The surface covered by this nanobody lies on a bacterial SDR family oxidoreductase and comprises one face of a helix, the loop and strand that follow it, and the end of a neighbouring helix. All structures here are models, and each outcome reflects a computed assessment of the interface rather than a measured affinity.

Target sequence: MDLGLKGKVAVVTGGTAGIGLATAQAFIDEGAYVAVCGRHLDLLKTALKQLGNNAFGCQTDMTNENEVYGFARQVNDHFGHIDIWVNNVGASFARKDTWYTGKEIDAHYAVNFKSVVMGSQAAIPYLEKQGGVIINVSSLAARCATSGRATLYGPMKAAVVNYTNTLAGEVAAKGIRVLCIMPGFTLTPLVAQTIAPEELNKQVKSCLLRRPAQPEEIAGPIVFLASQQAAYMDAATIEVSGGRNVTLNPGYSYND

Starting nanobody: QVQLQESGGGLVQAGGSLRLSCTASGRTEILGGMGWFRQAPGKDREFVAAIFLLFGRADNAGSVKGRFTISRDNAKNTVYLQMNSLKPEDTAVYYCAAKDVNLSFRAGEYDYWGQGTQVTVSS

Here is the predicted structure of the unmutated complex.
């Protein structure tokens, strides 16, 4: 299957670790050029050394409007065009012992939703020149609420799903597709370093596949959605969750 | 792993021109970008110009825009700084710098530095 990505320019926001880095690497492996960003220079340099000279990077806070527009401009200046934009910046914050302050609400909004809107708006002028695609990284949390965790994360990721569909309708005539992916439980380096073994075992039992995803297993679908093979997919949300929390009896076939 | 050698400095009258060269040696295949910084006596080192080696996109500091042009010759592992319409305030030691990744051009992020070449512009 030819994905038609050779020579395309793909932006992956927050592409210095985890799903973002795996996605950037997967685009490189398909012959694309890649731009990544992050707030931490050392992580950005490490990611760029892995990705090679077909990658370009900028230190960027995706919650800062001027930095986001500056990032898009620098990517276009470097490669001459932008074909694919993946909004991958996001974070889940643990809830404290008290209810949220206004600042904490603003922080959840900024990193998980504003960053997606700012990235998309910055990309559109470049994507419309030849057509292109925006892919928003949401989460299973958009569909499957979990009490006792970061209460605002799910709502923000649900907003990303709705925004995807609204934006798709607004930019279709410009030749821009807008898609969303909902990853499930993914064993990123951060998760691997921090999760207790007993908690890992508990969480994987809610997945029909009985394991977490590796970051590359989220990256593959993202790269496919950006490809010519997905050209008829627009305003679509694709769950990549290993069947997590889709049936009330997930252990049935395992004789649990 | 990479050494940088500057050449082409010297004394020139105001309004004149100079061309600086910087040749990279060693593991040059790892280099993403190369550029020039300068430091006048008693001042901080400042960005002058830089170029990405693979794609050739260049950027210049505002103070030299329109007067200085950076270019590359990848076959020779060399970048050039063409300095036209030189002014006394361009007097400085000019340093070649290189980075082993394609990051945005500004100072503090370059991995390799040359020893510098003096440019003196007389009034």
């Amino acid at each position: 299957m030819d994905l038609g990505l050779k020579g395309k320019v793909a932006v992956v926001t927050g592409g210095t670790a985890g799903i973002g880095l795996a996605t950037a690497q997967a685009f490189i492996d398909e012959g694309a050029y890649v731009a990544v960003c992050g707030r931490h220079l050392d992580l950005l340099k490490t990611a760029l050394k892995q990705l090679g000279n077909n990658a370009f990077g900028c230190q960027t806070d995706m919650t800062n409007e001027n930095e986001v527009y500056g990032f898009a401009r620098q990517v276009n200046d470097h490669f001459g065009h932008i074909d694919i934009w993946v909004n991958n910046v996001g974070a889940s914050f643990a809830r404290k012992d008290t209810w949220y302050t206004g600042k904490e609400i603003d922080a959840h909004y900024a990193v998980n939703f504003k960053s997606v809107v700012m990235g998309s708006q910055a990309a559109i002028p470049y994507l419309e020149k030849q057509g292109g695609v925006i892919i928003n990284v949401s989460s299973l949390a958009a569909r499957c609420a979990t009490s006792g965790r970061a209460t605002l994360y799910g709502p923000m990721k649900a907003a990303v799903v709705n925004y995807t569909n609204t934006l798709a309708g607004e930019v279709a005539a410009k030749g821009i597709r807008v898609l969303c992916i909902m990853p499930g439980f993914t064993l990123t380096p951060l998760v691997a370093q921090t999760i207790a073994p007993e908690e890992l075992n508990k969480q994987v039992k809610s997945c029909l596949l009985r394991r977490p995803a590796q970051p590359e297993e989220i990256a593959g679908p993202i790269v496919f959605l950006a490809s010519q093979q997905a050209a008829y997919m627009d305003a679509a949300t694709i769950e990549v969750s290993g069947g997590r929390n889709v049936t009330l009896n997930p252990g049935y076939s395992y004789n649990d | 792993q990479v050494q940088l050698q500057e050449s082409g400095g010297g004394l020139v009258q105001a309004g004149g021109s100079l061309r600086l060269s910087c040749t990279a040696s060693g593991r040059t295949e790892i280099l993403g970008g190369m550029g020039w910084f300068r430091q006048a006596p008693g001042k901080d080192r400042e960005f002058v110009a830089a170029i990405f080696l693979l794609f050739g996109r260049a950027d210049n500091a505002g103070s030299v825009k329109g007067r200085f042009t950076i270019s590359r010759d990848n076959a020779k592992n060399t970048v050039y700084l063409q300095m036209n319409s030189l002014k006394p305030e361009d007097t400085a030691v000019y340093y070649c710098a290189a980075k082993d990744v394609n990051l945005s051009f500004r100072a503090g992020e370059y991995d390799y530095w040359g020893q510098g070449t003096q440019v003196t512009v007389s009034s």

Residues are numbered sequentially along each chain, without an antibody numbering scheme. Every swap is in the binder and is judged against the parent sequence, the best design up to that point.

Trial 1 makes Leu54Lys in CDR2 with Glu109Tyr and Tyr110Phe in CDR3. The starting design has no reliable placement on the target, so the old residues have no assignable contacts. Predicted binding is much stronger, and all three swaps are kept. Lys54 lies against target Asn53 and hydrogen bonds to target Asn54, Tyr109 rests on target Leu41, and Phe110 finds no consistent partner. A polar residue facing the asparagines and a ring facing the leucine are plausible matches, although no swap is isolated.

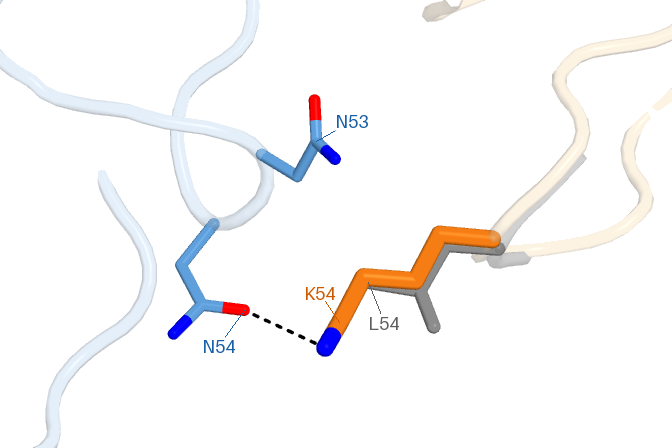
Leu54Lys beside target Asn53 and Asn54, with the old side chain gray, the new one orange and target residues blue. In every panel, a dashed line is a polar contact in that particular model; a bond that most other predictions lack is treated as absent in the text.

Trial 2 combines Ser104Pro and Arg106Lys in CDR3. Ser104 contacts target Phe56 and Cys58 and hydrogen bonds to Gln74 and the Gly57 backbone, while Arg106 only grazes Gln74. The pair is expected to help and is carried forward. Pro104 keeps the packing without the hydrogen bonds, Lys106 has no steady contact, and Tyr109 gains a hydrogen bond to target Gln59. Proline may stiffen the loop against the strand.

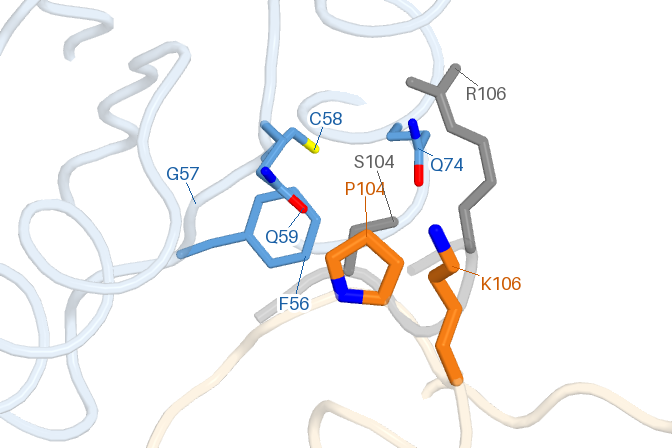
Ser104Pro and Arg106Lys with target Phe56, Gly57, Cys58, Gln59 and Gln74.

Trial 3 is Gly32Arg, at a CDR1 position that scarcely reaches target Asn53. Predicted binding is stronger, and the swap joins the parent sequence. Arg32 packs against Asn53 and hydrogen bonds to it. Binder Asn102 also bonds to Asn53, as backbone bonds from binder Glu29 and Leu31 disappear. A long polar side chain probably reaches this loop better than glycine can.

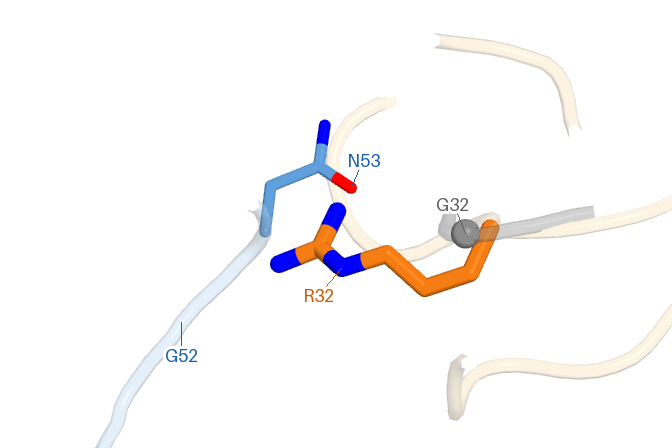
Gly32Arg beside target Gly52 and Asn53.

Trial 4 introduces Arg57Lys, Leu103Phe and Tyr109His. Binder Arg57 touches target Asp77, Leu103 sits among target Leu44, Lys45, Leu48 and Gly57, and Tyr109 engages Leu41 and Gln59. These swaps are expected to hurt and are dropped. Lys57 still meets Asp77, but Phe103 trades Leu44 for Leu41, His109 loses the Gln59 bond, and the salt bridge from binder Asp111 to target Lys45 breaks. A poorer fit along the helix may be responsible.

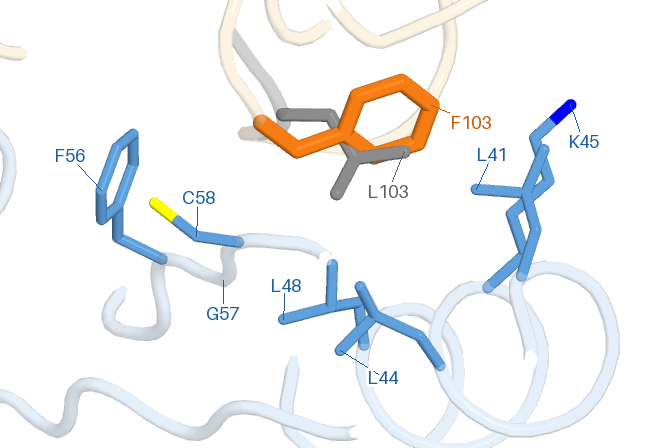
Leu103Phe among target Leu41, Leu44, Lys45, Leu48, Phe56, Gly57 and Cys58.

Trial 5 brings together Phe55Met, Lys99Met and Gly108Glu. Binder Phe55 lies on target Tyr33, His78 and Phe79, Lys99 has no regular partner, and Gly108 brushes target Lys45. The result is stronger predicted binding, so this becomes the parent sequence. Met55 retains His78 and Phe79, Met99 remains out of steady contact, and Glu108 lightly touches Lys45 and Gln59. Binder Arg57 now reaches target His78 and bonds to the Asp77 backbone. Flexible methionine may let CDR2 settle closer, but the credit cannot be divided.

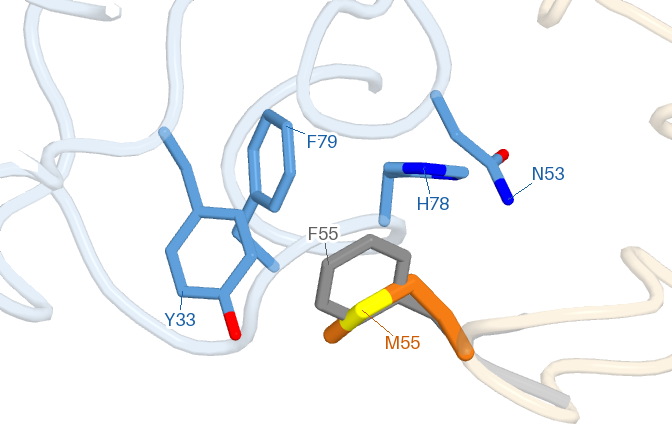
Phe55Met with target Tyr33, Asn53, His78 and Phe79.

Trial 6 pairs Phe52Trp with Glu108Pro. Binder Phe52 contacts target Phe56 and His78, whereas Glu108 only skims Lys45 and Gln59. Predicted binding is weaker, and neither swap is kept. Trp52 hydrogen bonds to His78 but leaves Phe56, and Pro108 just reaches Lys45. The larger ring may fit less well, or proline may constrain CDR3 unfavourably.

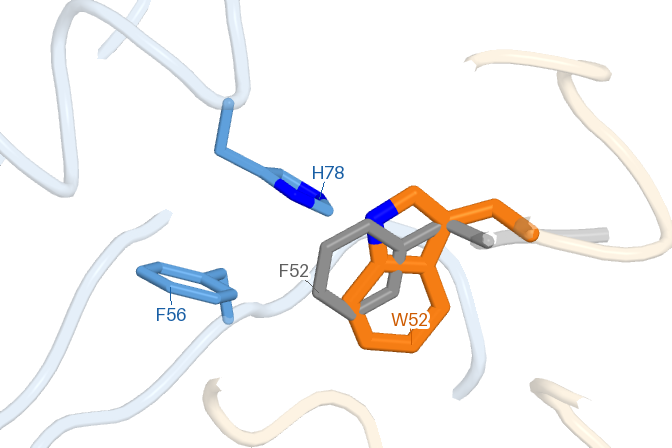
Phe52Trp beside target Phe56 and His78.

Trial 7 tests Met55Arg, where methionine rests on target His78 and Phe79. Predicted binding is essentially unchanged, and Met55 stays. Arginine preserves the packing and adds hydrogen bonds to the backbone of both residues. The cost of removing water from its charged group may offset those bonds.

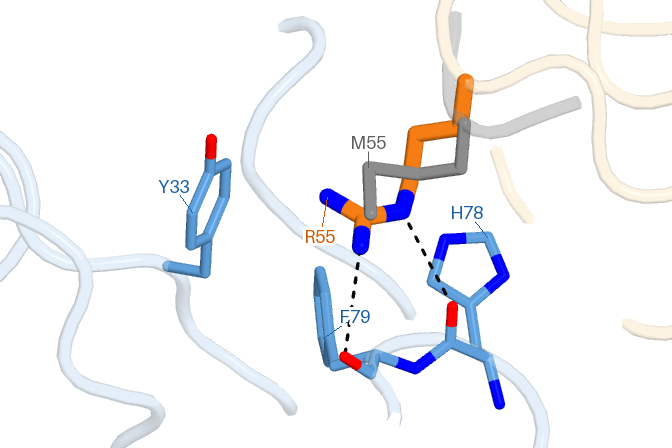
Met55Arg near target Tyr33, His78 and Phe79.

Trial 8 alters CDR3 with Val101Gly, Asn102Leu and Pro104Ile. Val101 covers target Lys45, Leu48 and Lys49, and Pro104 covers Phe56, Cys58 and Gln74. Asn102 lies on target Phe56 and hydrogen bonds to Asn53 and to the backbone of Asn53, Ala55 and Gly57. The combination is expected to hurt greatly and is discarded. The model no longer settles on a binding position. Glycine offers no side chain for packing and leucine none for hydrogen bonding, which together could undo the loop's hold.

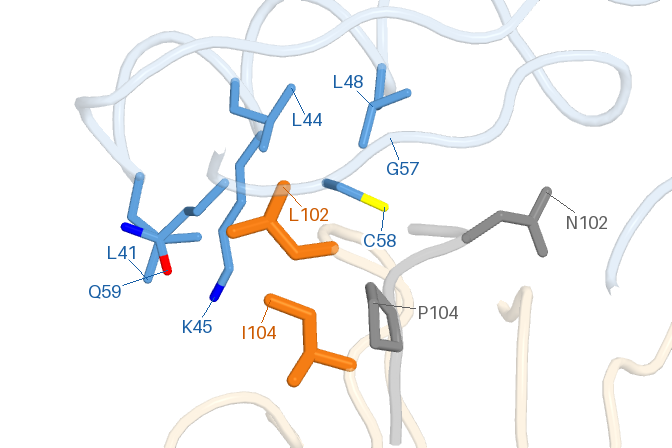
Asn102Leu and Pro104Ile laid onto the parent's pose, with target Leu41, Leu44, Lys45, Leu48, Gly57, Cys58 and Gln59.

Trial 9 is Arg32Ile, replacing a side chain that lies against target Asn53. This weakens predicted binding, so arginine remains. Ile32 hardly touches Asn53, and binder Asn102 loses a hydrogen bond to that residue. Like glycine, isoleucine seems to lack the reach and polarity suited to this loop.

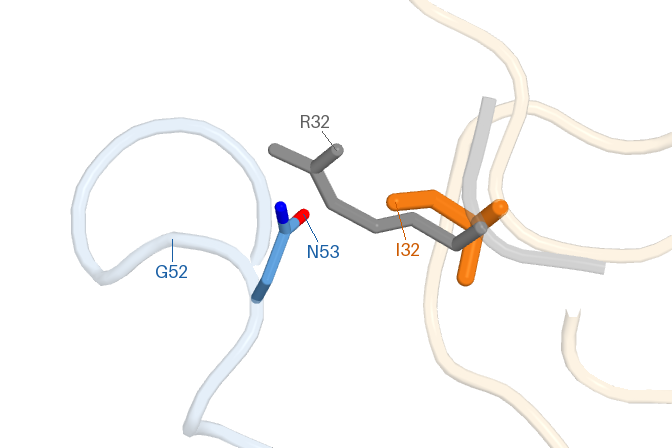
Arg32Ile beside target Gly52 and Asn53.

Trial 10 makes Leu103Lys, Glu108Leu and Tyr109Glu. Leu103 occupies the patch around target Leu44 and Leu48, Glu108 is peripheral, and Tyr109 spans target Leu41 and Gln59. Predicted binding is far weaker, and the parent sequence stands. No dependable complex emerges. Placing charges against the target's leucines is a likely cause, although the swaps are not separated.

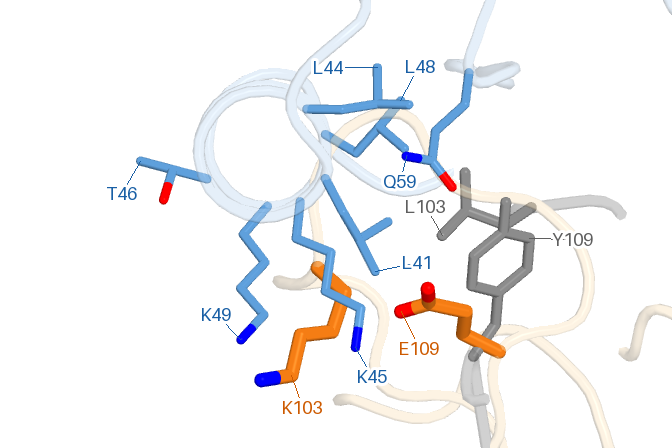
Leu103Lys and Tyr109Glu laid onto the parent's pose, with target Leu41, Leu44, Lys45, Thr46, Leu48, Lys49 and Gln59.

Trial 11 combines Lys54Gln, Arg57Leu and Tyr109Arg. Binder Lys54 touches target Asn53, Arg57 engages Asp77 and His78, and Tyr109 holds Leu41 and Gln59. The set is expected to hurt and is not adopted. Gln54 adds a hydrogen bond to target Asn54, but Leu57 loses His78 and the Asp77 backbone bond, Arg109 makes only glancing contacts, and binder Asp111 loses its salt bridge. These losses apparently outweigh the new bond.

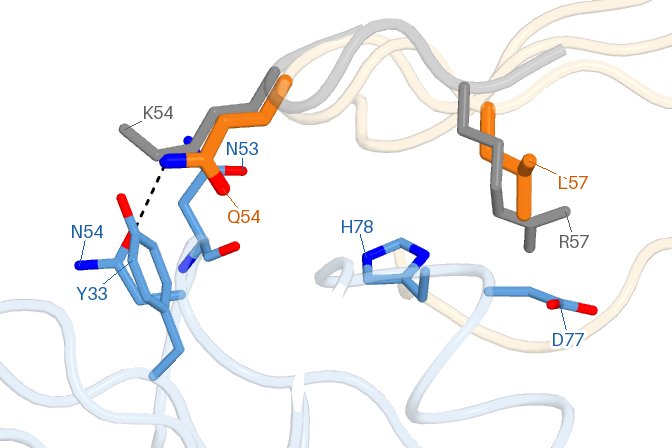
Arg57Leu and Lys54Gln with target Tyr33, Asn53, Asn54, Asp77 and His78.

Trial 12 applies Asp100Gly, Leu103Val and Pro104Gly. Asp100 forms a salt bridge with target Lys49, while Leu103 and Pro104 pack along the helix and strand. Weaker binding is predicted, and the swaps are dropped. The salt bridge disappears, and Val103 and Gly104 barely reach the surface. Smaller side chains probably leave gaps, and the glycines may loosen the loop.

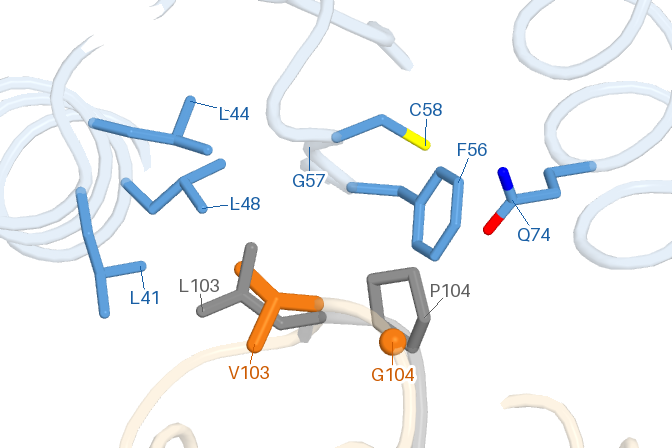
Leu103Val and Pro104Gly with target Leu41, Leu44, Leu48, Phe56, Gly57, Cys58 and Gln74.

Trial 13 introduces Phe52Leu, Asn102Asp and Tyr109Ala. Binder Phe52 sits on target Phe56 and His78, Asn102 bonds to the target's loop and strand, and Tyr109 contacts Leu41 and Gln59. Predicted binding weakens, leaving the parent sequence in place. Leu52 and Ala109 make only faint contacts. Asp102 keeps the backbone bond to target Gly57 but loses the bonds to Asn53 and Ala55, plausibly because its side chain cannot donate hydrogen bonds. Removing both rings may also contribute.

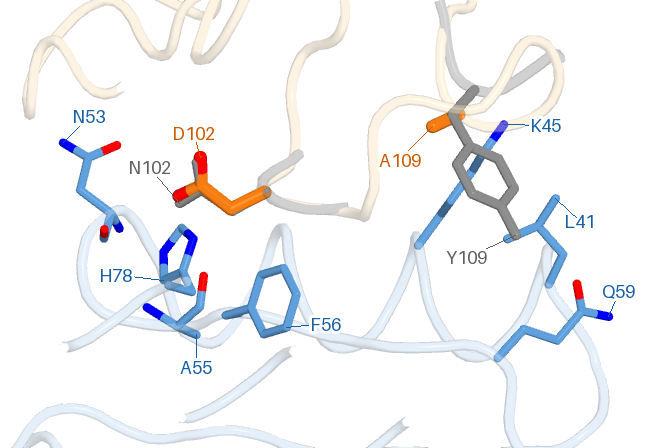
Asn102Asp and Tyr109Ala with target Leu41, Lys45, Asn53, Ala55, Phe56, Gln59 and His78.

Trial 14 makes Arg32Lys, Leu103Phe and Tyr109Ile. Arg32 meets target Asn53, Leu103 lies between the helix and Gly57, and Tyr109 touches Leu41 and bonds to Gln59. Together the swaps are expected to hurt, and none is retained. Lys32 hydrogen bonds to Asn53, but Phe103 exchanges target Lys45 and Leu48 for Leu41, Cys58 and Gln59, and Ile109 loses Gln59. As in trial 4, a bulkier residue at 103 and the missing tyrosine may disturb the fit.

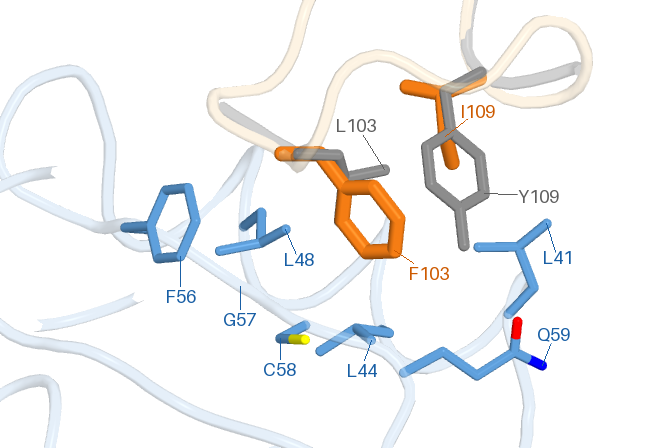
Leu103Phe and Tyr109Ile with target Leu41, Leu44, Leu48, Phe56, Gly57, Cys58 and Gln59.

The best design overall comes from trial 5 and carries the swaps of trials 1, 2, 3 and 5. Its interface is confidently modelled, and its predicted binding is far stronger than that of the start.

Final nanobody: QVQLQESGGGLVQAGGSLRLSCTASGRTEILRGMGWFRQAPGKDREFVAAIFLKMGRADNAGSVKGRFTISRDNAKNTVYLQMNSLKPEDTAVYYCAAMDVNLPFKAEYFDYWGQGTQVTVSS

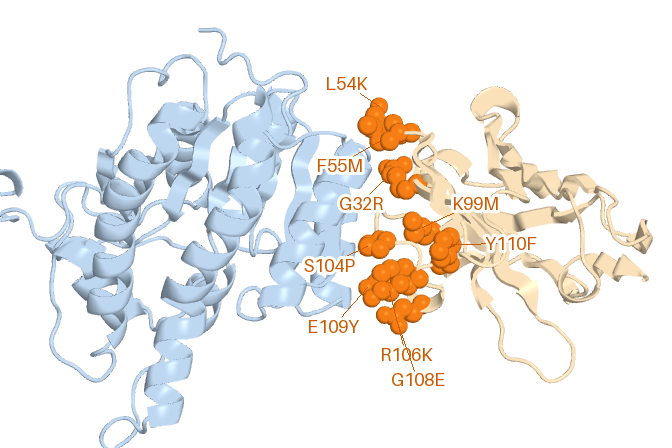
The final complex, with the target pale blue, the binder pale orange and side chains that differ from the start as orange spheres.

The predictions favor a binder whose CDR3 covers the target's helix and strand. Val101 and Leu103 supply aliphatic packing around target Leu44, Lys45 and Leu48, Asn102 hydrogen bonds along the loop and strand, and Pro104 rests on Phe56 and Cys58. Tyr109 offers a ring to target Leu41 and a hydrogen bond to Gln59, while acidic Asp100 and Asp111 pair with target Lys49 and Lys45. Outside CDR3, long polar side chains at 32 and 54 suit target Asn53, Phe52 spans target Phe56 and His78, and Arg57 engages Asp77. Position 55 accepts methionine or arginine.

The models disfavor glycine or isoleucine at 32. On the less certain evidence of combined swaps, they also argue against charges facing the leucine patch, resizing Phe52 or Leu103, stripping side chains from the centre of CDR3, and replacing Asn102, Arg57 or Tyr109.